Scientist: The target is inorganic diphosphatase from Thermaceae, with this sequence: MRAKMLVEWSLGTAERYSWDGERLVPKEPPWRPEWGLAPVNYGLIPGYHNPADHDTLDAIWAGREPVPVGSWLEGEVLGMIWVSDGDHKIILGHPQNLSDLDLGVLWQWFRKRQPRLASAEEAEAFVRSL

The starting minibinder has this sequence: GALEIVESMLRHLEEMERNKDKPSGEYVELLKKEVPALRKAAEKESRGIRKMINFVISMFEDVFAEGDPESLSDFRANIQQNLRSLKKELEQ

A model of the two together, with the target as the first chain:
């Protein structure tokens, strides 16, 4: 399954943005300053609504190079970080780049939400259910 | 292979859940011995399965690094969830 994401928070940067449907606007991080830098290229997949948080489906890009905020990325659904509150994060990218994700950092980021790394098949089923 | 190791890890964690009187540190030592074997077995798996194995290993290594055996208890259910998901993929 292929999907397209908008980058809202570039890997290694403190400056987070939020898409309001028309523009990217600056957003304060919802957590403490010591976790101020993006651990991954992070954003959303337009056109999919997650009922768990009444918001657009979130995505993580598999790669180790920063991607500028506002960039559009297209890739394969490679998996999903399943979380206990239902606000799951789709892992998107090229299959050969899946090894570039820092899994320890991802576990630490979602540690309090009982994270589970779900397969591409499970992730695709979730996206199709939206 | 990886499936047998995952099954062994699950047995240890299920036993820990049932045996409240047995110290968590005993299970930590059993699992510490199994992590290197699982890491080795991952080398023979597909990229997707290897990624799931490495996620579980990252969880174990962080728990072990805390140095408190009760950390394993705190994350047992989440580790079991990930191991069960991994087992299902390995059986396909």
């Amino acid at each position: 399954m292929r999907a397209k994401m908008l980058v809202e928070w570039s890997l290694g940067t403190a400056e987070r943005y939020s898409w309001d449907g028309e523009r990217l606007v600056p957003k304060e991080p919802p957590w403490r300053p010591e976790w101020g830098l993006a651990p991954v290229n992070y954003g959303l997949i337009p056109g999919y609504h997650n009922p768990a948080d009444h918001d657009t489906l979130d995505a993580i890009w598999a790669g180790r190079e920063p991607v500028p905020v506002g960039s559009w990325l297209e890739g394969e659904v490679l998996g999903m970080i399943w979380v206990s509150d239902g606000d799951h994060k789709i892992i998107l990218g090229h299959p050969q780049n899946l090894s570039d994700l820092d899994l320890g950092v991802l576990w630490q980021w979602f540690r309090k939400r009982q994270p589970r790394l779900a397969s591409a098949e499970e992730a695709e089923a979730f996206v199709r259910s939206l | 292979g990886a499936l047998e190791i995952v099954e062994s890890m699950l047995r240890h964690l299920e036993e820990m859940e049932r045996n409240k009187d047995k110290p968590s540190g005993e299970y930590v030592e059993l699992l510490k011995k199994e992590v290197p074997a699982l890491r080795k077995a991952a080398e023979k798996e597909s990229r997707g399965i290897r990624k799931m194995i490495n996620f579980v290993i990252s969880m174990f290594e962080d728990v072990f690094a805390e140095g408190d055996p009760e950390s394993l208890s705190d994350f047992r259910a989440n580790i079991q969830q990930n191991l069960r998901s991994l087992k299902k993929e390995l059986e396909q």

Colleague: The structures and binding effects here are all computed, and would need confirming by experiment.

Scientist: Before I put N78S on the order sheet, does this binder substitution hurt binding?

Colleague: Yes, predicted binding suffers. N78, on the binder's fourth helix, hydrogen-bonds to the backbone of target Q114 and P115. Serine may be too short to reach, though the variant has no reliable pose to check. The starting design remains the running best.

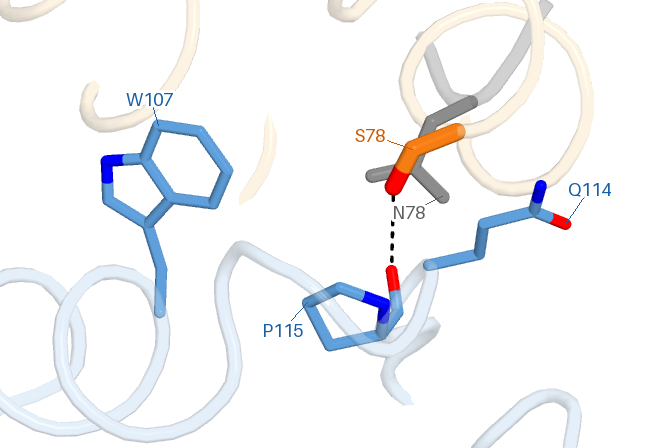
Binder substitution N78S, with the old side chain in gray, the new one in orange, and target W107, Q114 and P115 in blue. Here and below, any dashes link polar atoms that lie close in one sampled model; the text goes by what most predictions agree on, which may be fewer bonds.

Scientist: What consequence does N78Q have for binding?

Colleague: Binding is predicted to become much weaker, and the binder cannot be placed with confidence. Glutamine keeps the amide but adds a carbon. Taken with serine, this suggests that the target backbone needs an amide at just asparagine's reach. N78 stays.

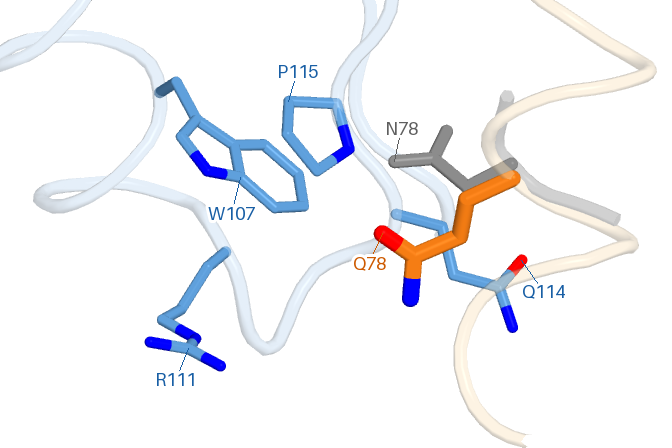
N78Q beside target W107, R111, Q114 and P115.

Scientist: Give a verdict on S85W: tighter, looser, or the same?

Colleague: Much looser, by prediction. Binder S85, also on helix 4, lies against target R116 and hydrogen-bonds to it. The variant's placement is uncertain, but a bulky indole probably cannot fit where that small hydroxyl sits. Serine is kept.

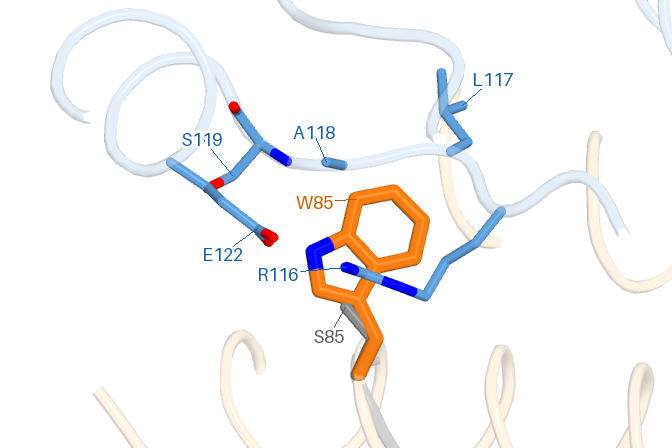
S85W laid onto the earlier design's pose, near target R116, L117 and S119.

Scientist: Does Q92H sacrifice binding strength?

Colleague: No, predicted strength is preserved. Q92, at the binder's C-terminus, only grazes target E121, and histidine makes no lasting contact. There seems to be little to lose, and the running best is unchanged.

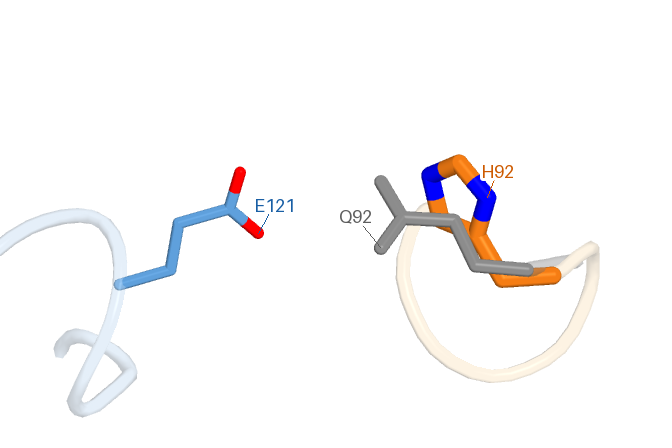
Q92H with target E121.

Scientist: Rank K51Q/F55Y against the running best: which binds more strongly?

Colleague: Neither; they look equivalent in the predictions. Both positions are on binder helix 3. Glutamine keeps lysine's hydrogen bond to the backbone of target L98, but gives up L101, L103 and L117 while picking up S99. Tyrosine keeps phenylalanine's contacts with target L103, W107, R116 and L117, losing P115. The effects could be small or could offset each other, and neither substitution is carried forward.

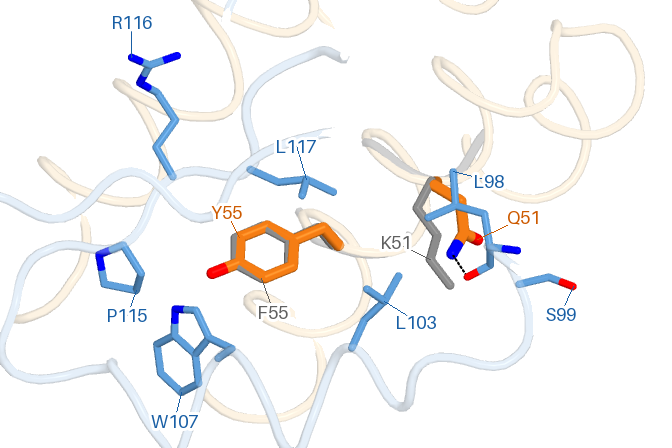
K51Q/F55Y among target L98, S99, L103, W107 and L117.

Scientist: After Q92K, how well does this binder bind?

Colleague: Better than before, the predictions suggest. Where glutamine merely brushes target E121, lysine forms a salt bridge with it. A long, positively charged side chain seems to suit that carboxylate in a way the shorter, mostly uncharged histidine does not. Q92K joins the running best.

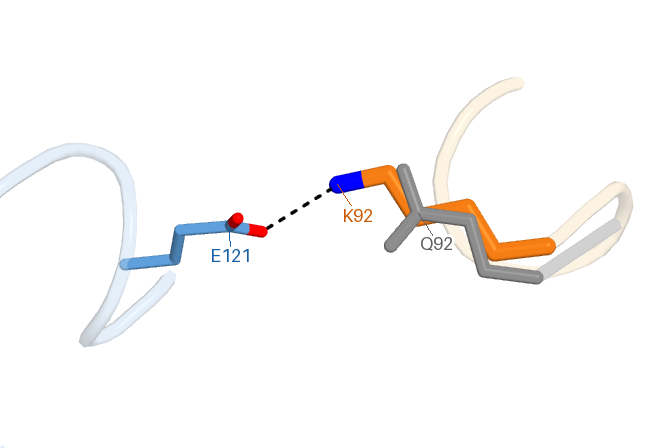
Q92K with target E121.

Scientist: Before I order F55W/Q81Y, does it hurt binding?

Colleague: Yes, binding is expected to suffer. Binder F55 nestles among target L103, W107, P115, R116 and L117, while Q81 on helix 4 rests against target W82 and R116. Larger rings may crowd either site, but no dependable pose emerges, and this round cannot separate the substitutions. Both are dropped.

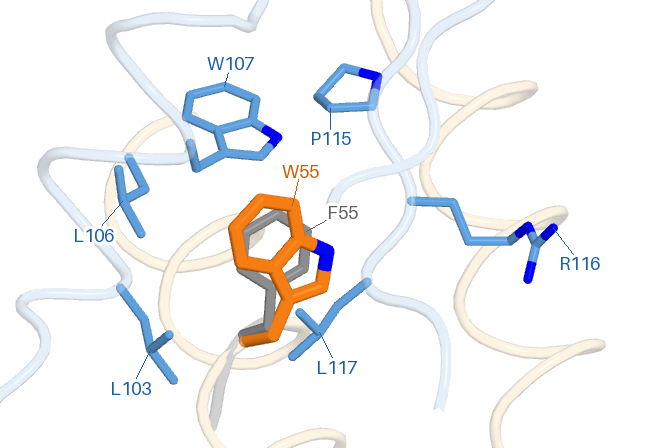
F55W among target L103, W107, P115, R116 and L117.

Scientist: What does M52L/M59A do to binding?

Colleague: Predicted binding becomes far weaker. On binder helix 3, M52 lightly touches target L117 and M59 lies against target W107. Alanine would remove most of the side chain meeting that indole, and leucine puts a branch in a flexible chain. Either might matter, and there is no trustworthy structure to consult. Both methionines stay.

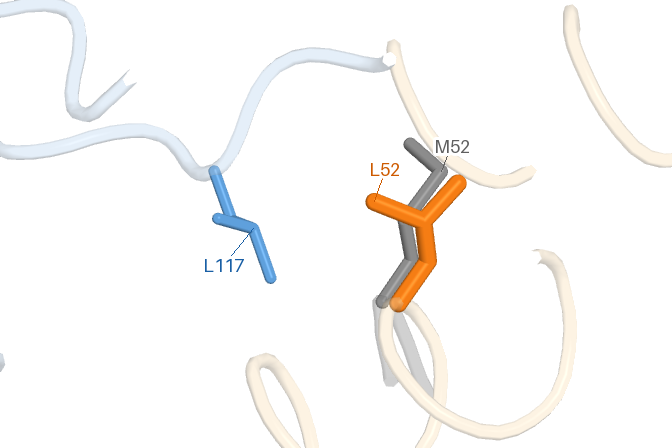
M52L laid onto the earlier design's pose, beside target L117.

Scientist: Your verdict on E89K: tighter, looser, or the same?

Colleague: Far looser in the modelling, with no settled pose. Binder E89, on helix 4, sits near target E121, so reversing its charge might seem to turn repulsion into attraction. The contacts do not explain this result. E89 is retained.

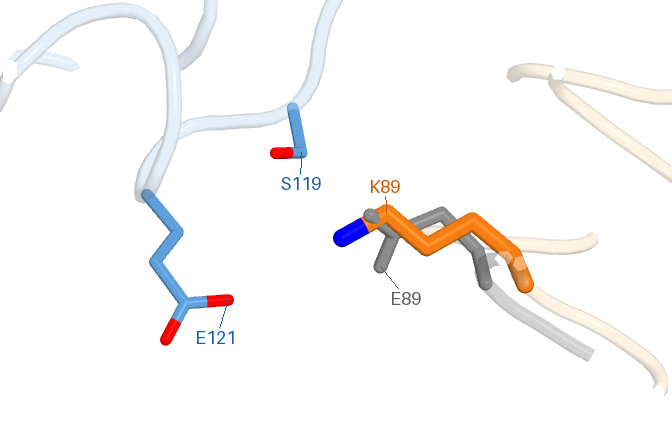
E89K near target S119 and E121.

Scientist: Does M52V cost binding strength?

Colleague: Yes, a great deal of predicted strength is lost. Binder M52 only skims target L117, which hardly accounts for so large a drop, and the variant's pose is unresolved. Short, beta-branched valine may disturb the binder's own helix or core, but that is conjecture. M52 stays.

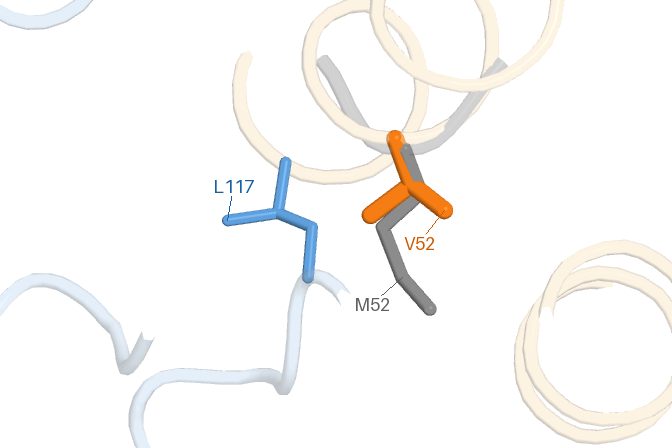
M52V beside target L117.

Scientist: Which binds more strongly, F55M or the running best?

Colleague: The running best, by a wide predicted margin, so F55 remains. Its ring occupies the largely nonpolar patch around target L103, W107 and L117. Methionine is hydrophobic too, yet gives no convincing bound arrangement. I infer that this patch needs the breadth and rigidity of a ring.

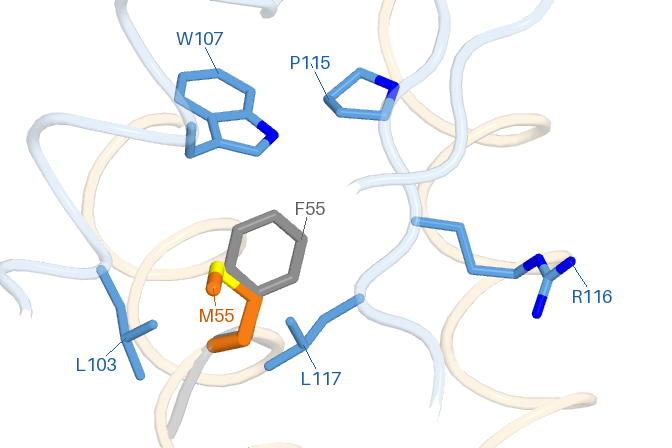
F55M laid onto the earlier design's pose, among target L103, W107, P115, R116 and L117.

Scientist: How well does the binder bind after K51L?

Colleague: Far better than before, according to the predictions. In the running best, K51 lies along target L98, S99 and L103 and hydrogen-bonds to the S99 backbone. Leucine gives up that bond and settles among target L98, L103 and L117, probably matching those leucines without the cost of burying a charge.

Elsewhere, binder R47 meets target Q96, and binder D62 gains a hydrogen bond to target W107 and a salt bridge with R111, while binder F55 loses touch with target R116. K51L is carried forward alongside Q92K.

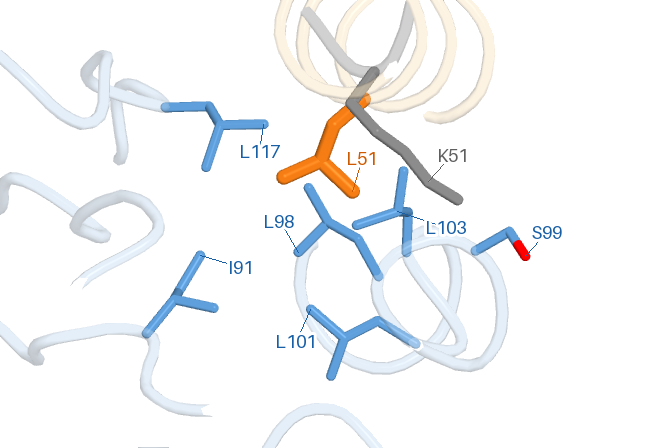
K51L among target I91, L98, S99, L101, L103 and L117.

Scientist: Before L51I/N82E goes on the order sheet, does it hurt binding?

Colleague: Yes, predicted binding suffers badly. Binder L51 sits in the target's leucine cluster, and N82 on helix 4 hydrogen-bonds to the backbone of target P115 and L117. Glutamate lacks asparagine's hydrogen-bond donor and brings a charge, while isoleucine branches closer to the helix. Neither can be singled out, and the pose is unreliable. The pair is set aside.

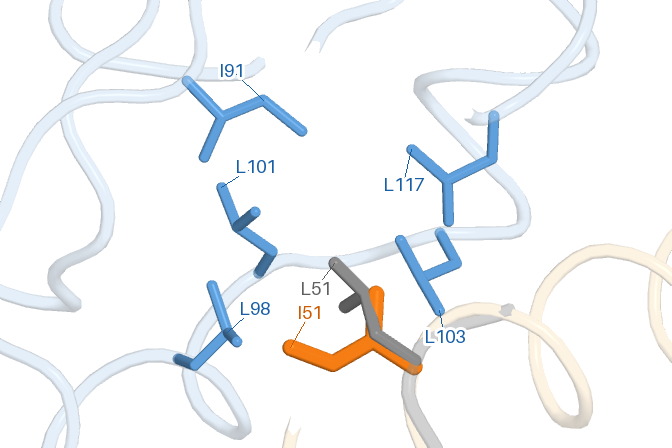
L51I laid onto the earlier design's pose, among target I91, L98, L101, L103 and L117.

Scientist: What consequence does F55L/S58Y have?

Colleague: Modelled binding becomes much weaker. Leucine at binder position 55 keeps target L117 but loses L103, W107 and P115. A turn along helix 3, tyrosine replaces serine's hydrogen bond to the target G104 backbone with simple contact, and binder F75 gains contact with target R111. Losing the ring at 55 would fit the F55M result, though the bulk at 58 may contribute. Neither is kept.

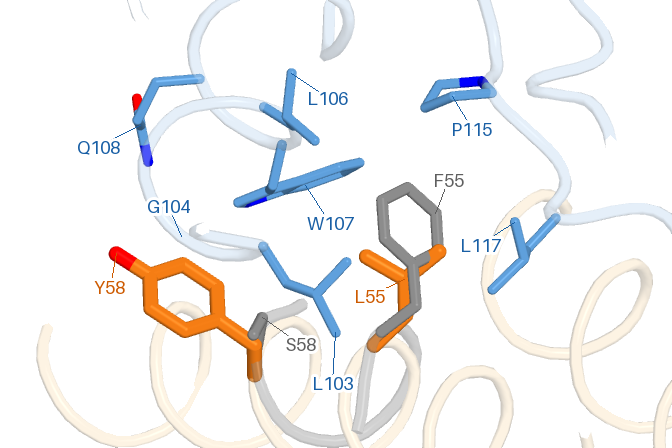
F55L/S58Y near target L103, G104, W107, P115 and L117.

Scientist: Is F55Y/M59I tighter, looser, or the same?

Colleague: Looser, as computed. Binder Y55 trades target P115 for R116, and I59 still touches target W107 as methionine does. Among other shifts, binder D62 loses its hydrogen bond to target W107 and its salt bridge with R111. Since F55Y is tolerated alongside K51Q, beta-branched isoleucine is a plausible cause, but this round does not isolate it. The running best stands.

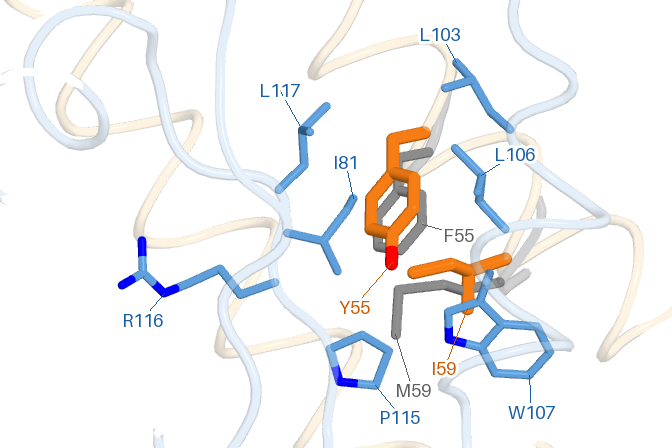
F55Y/M59I near target L103, W107, P115, R116 and L117.

Scientist: Does D62Q/Q81L sacrifice binding strength?

Colleague: No, strength is predicted to hold about level. On binder helix 3, Q62 loses aspartate's salt bridge with target R111 and hydrogen bond to W107, but still touches W107 and bonds to Q108. Binder L81 leans on target R116 as glutamine does. The charge at 62 therefore looks dispensable, unless other changes compensate. The pair is not adopted.

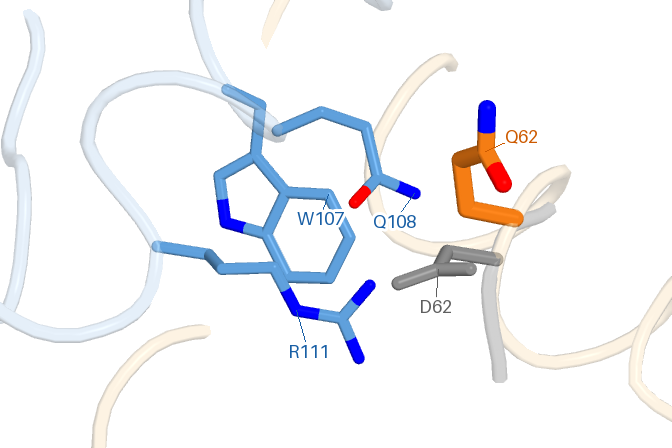
D62Q beside target W107, Q108 and R111.

Scientist: How does L51F/D62V rank against the running best?

Colleague: The variant appears stronger in the predictions. Binder F51 keeps leucine's contacts with target L98, L103 and L117 and also reaches I91 and L101. Binder V62 exchanges aspartate's polar bonds for a fit against target G104, W107 and Q108. Nearby contacts shift too: binder F55 gains target I81 and loses P115, while binder R47 moves from target Q96 to L98.

Fuller nonpolar packing probably explains the gain, though neither substitution can take the credit alone. Both enter the running best.

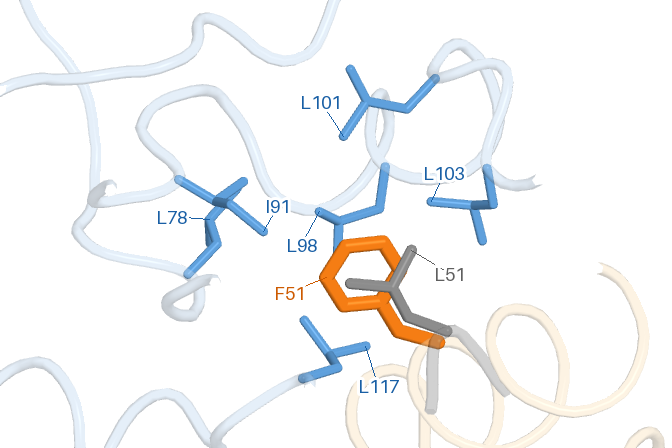
L51F among target L78, I91, L98, L101, L103 and L117.

Scientist: After R47E, how well does it bind?

Colleague: It is expected to bind about as well as before. R47, on binder helix 3, rests against target P95 and L98, and glutamate keeps only P95. Neither forms a salt bridge with the target, which may be why reversing the charge matters little. R47 stays.

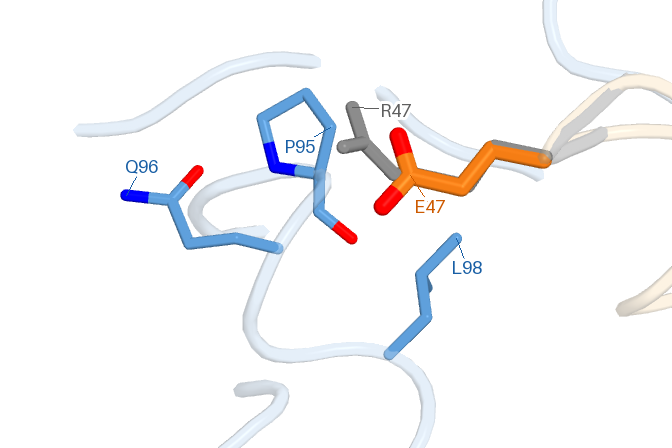
R47E near target P95, Q96 and L98.

Scientist: Before I add F75Y to the order, does it hurt binding?

Colleague: No, it is predicted to be essentially neutral. On binder helix 4, either ring lies against target W107 and R111. Tyrosine adds a hydrogen bond to R111, but that may merely replace bonds to water. F75 is retained.

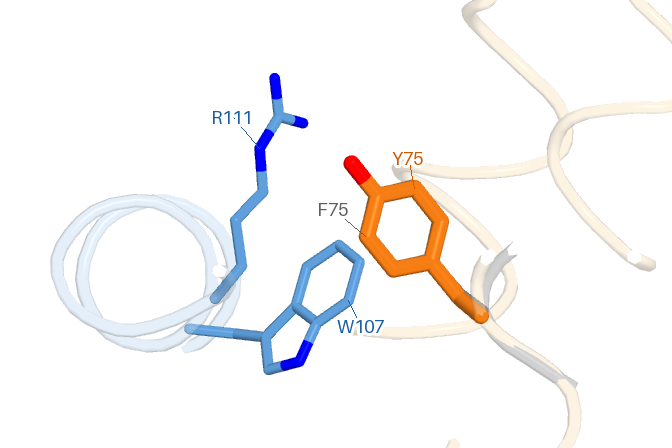
F75Y beside target W107 and R111.

Scientist: Which design comes out best overall?

Colleague: The one carrying K51F/D62V/Q92K relative to the start. It is predicted to bind far better than the starting design, with a confidently modelled interface. Its sequence is: GALEIVESMLRHLEEMERNKDKPSGEYVELLKKEVPALRKAAEKESRGIRFMINFVISMFEVVFAEGDPESLSDFRANIQQNLRSLKKELEK

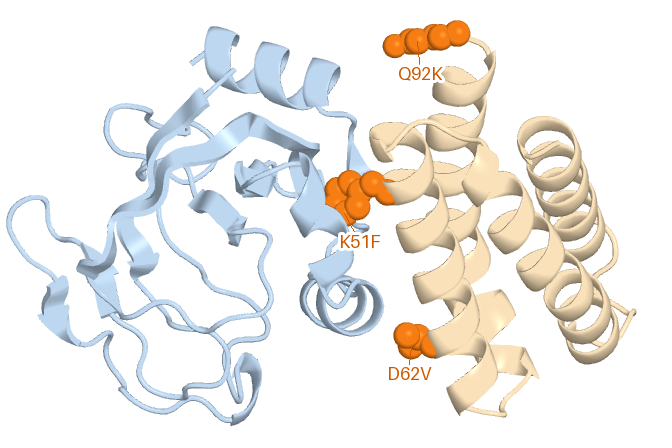
The whole final complex, with the target in pale blue, the binder in pale orange, and side chains that differ from the start as orange spheres.

Scientist: So what does this target want from a binder?

Colleague: The predictions favor a nonpolar face on helix 3. Binder position 51 wants a hydrophobic side chain among target L98, L103 and L117: leucine does well, and phenylalanine paired with valine at 62 does better. Position 55 favors phenylalanine against target L103, W107 and L117, with tyrosine tolerated in one pairing. Binder M52 is worth keeping despite its modest contact, as are M59 and an aromatic ring at 75, both against target W107.

Beside that face, they favor precise polar contacts: asparagines at binder 78 and 82 for the target backbone around P115 and L117, a small serine at 85 beside target R116, and lysine at 92 for target E121. Binder E66 also pairs with target R111, though no round tests it.

They argue against swapping N78 for serine or glutamine, or placing tryptophan at 85, valine at 52, lysine at 89 or a non-aromatic side chain at 55. F55W, S58Y, M59A, M59I and N82E also warrant caution, although their predicted losses come only from paired substitutions.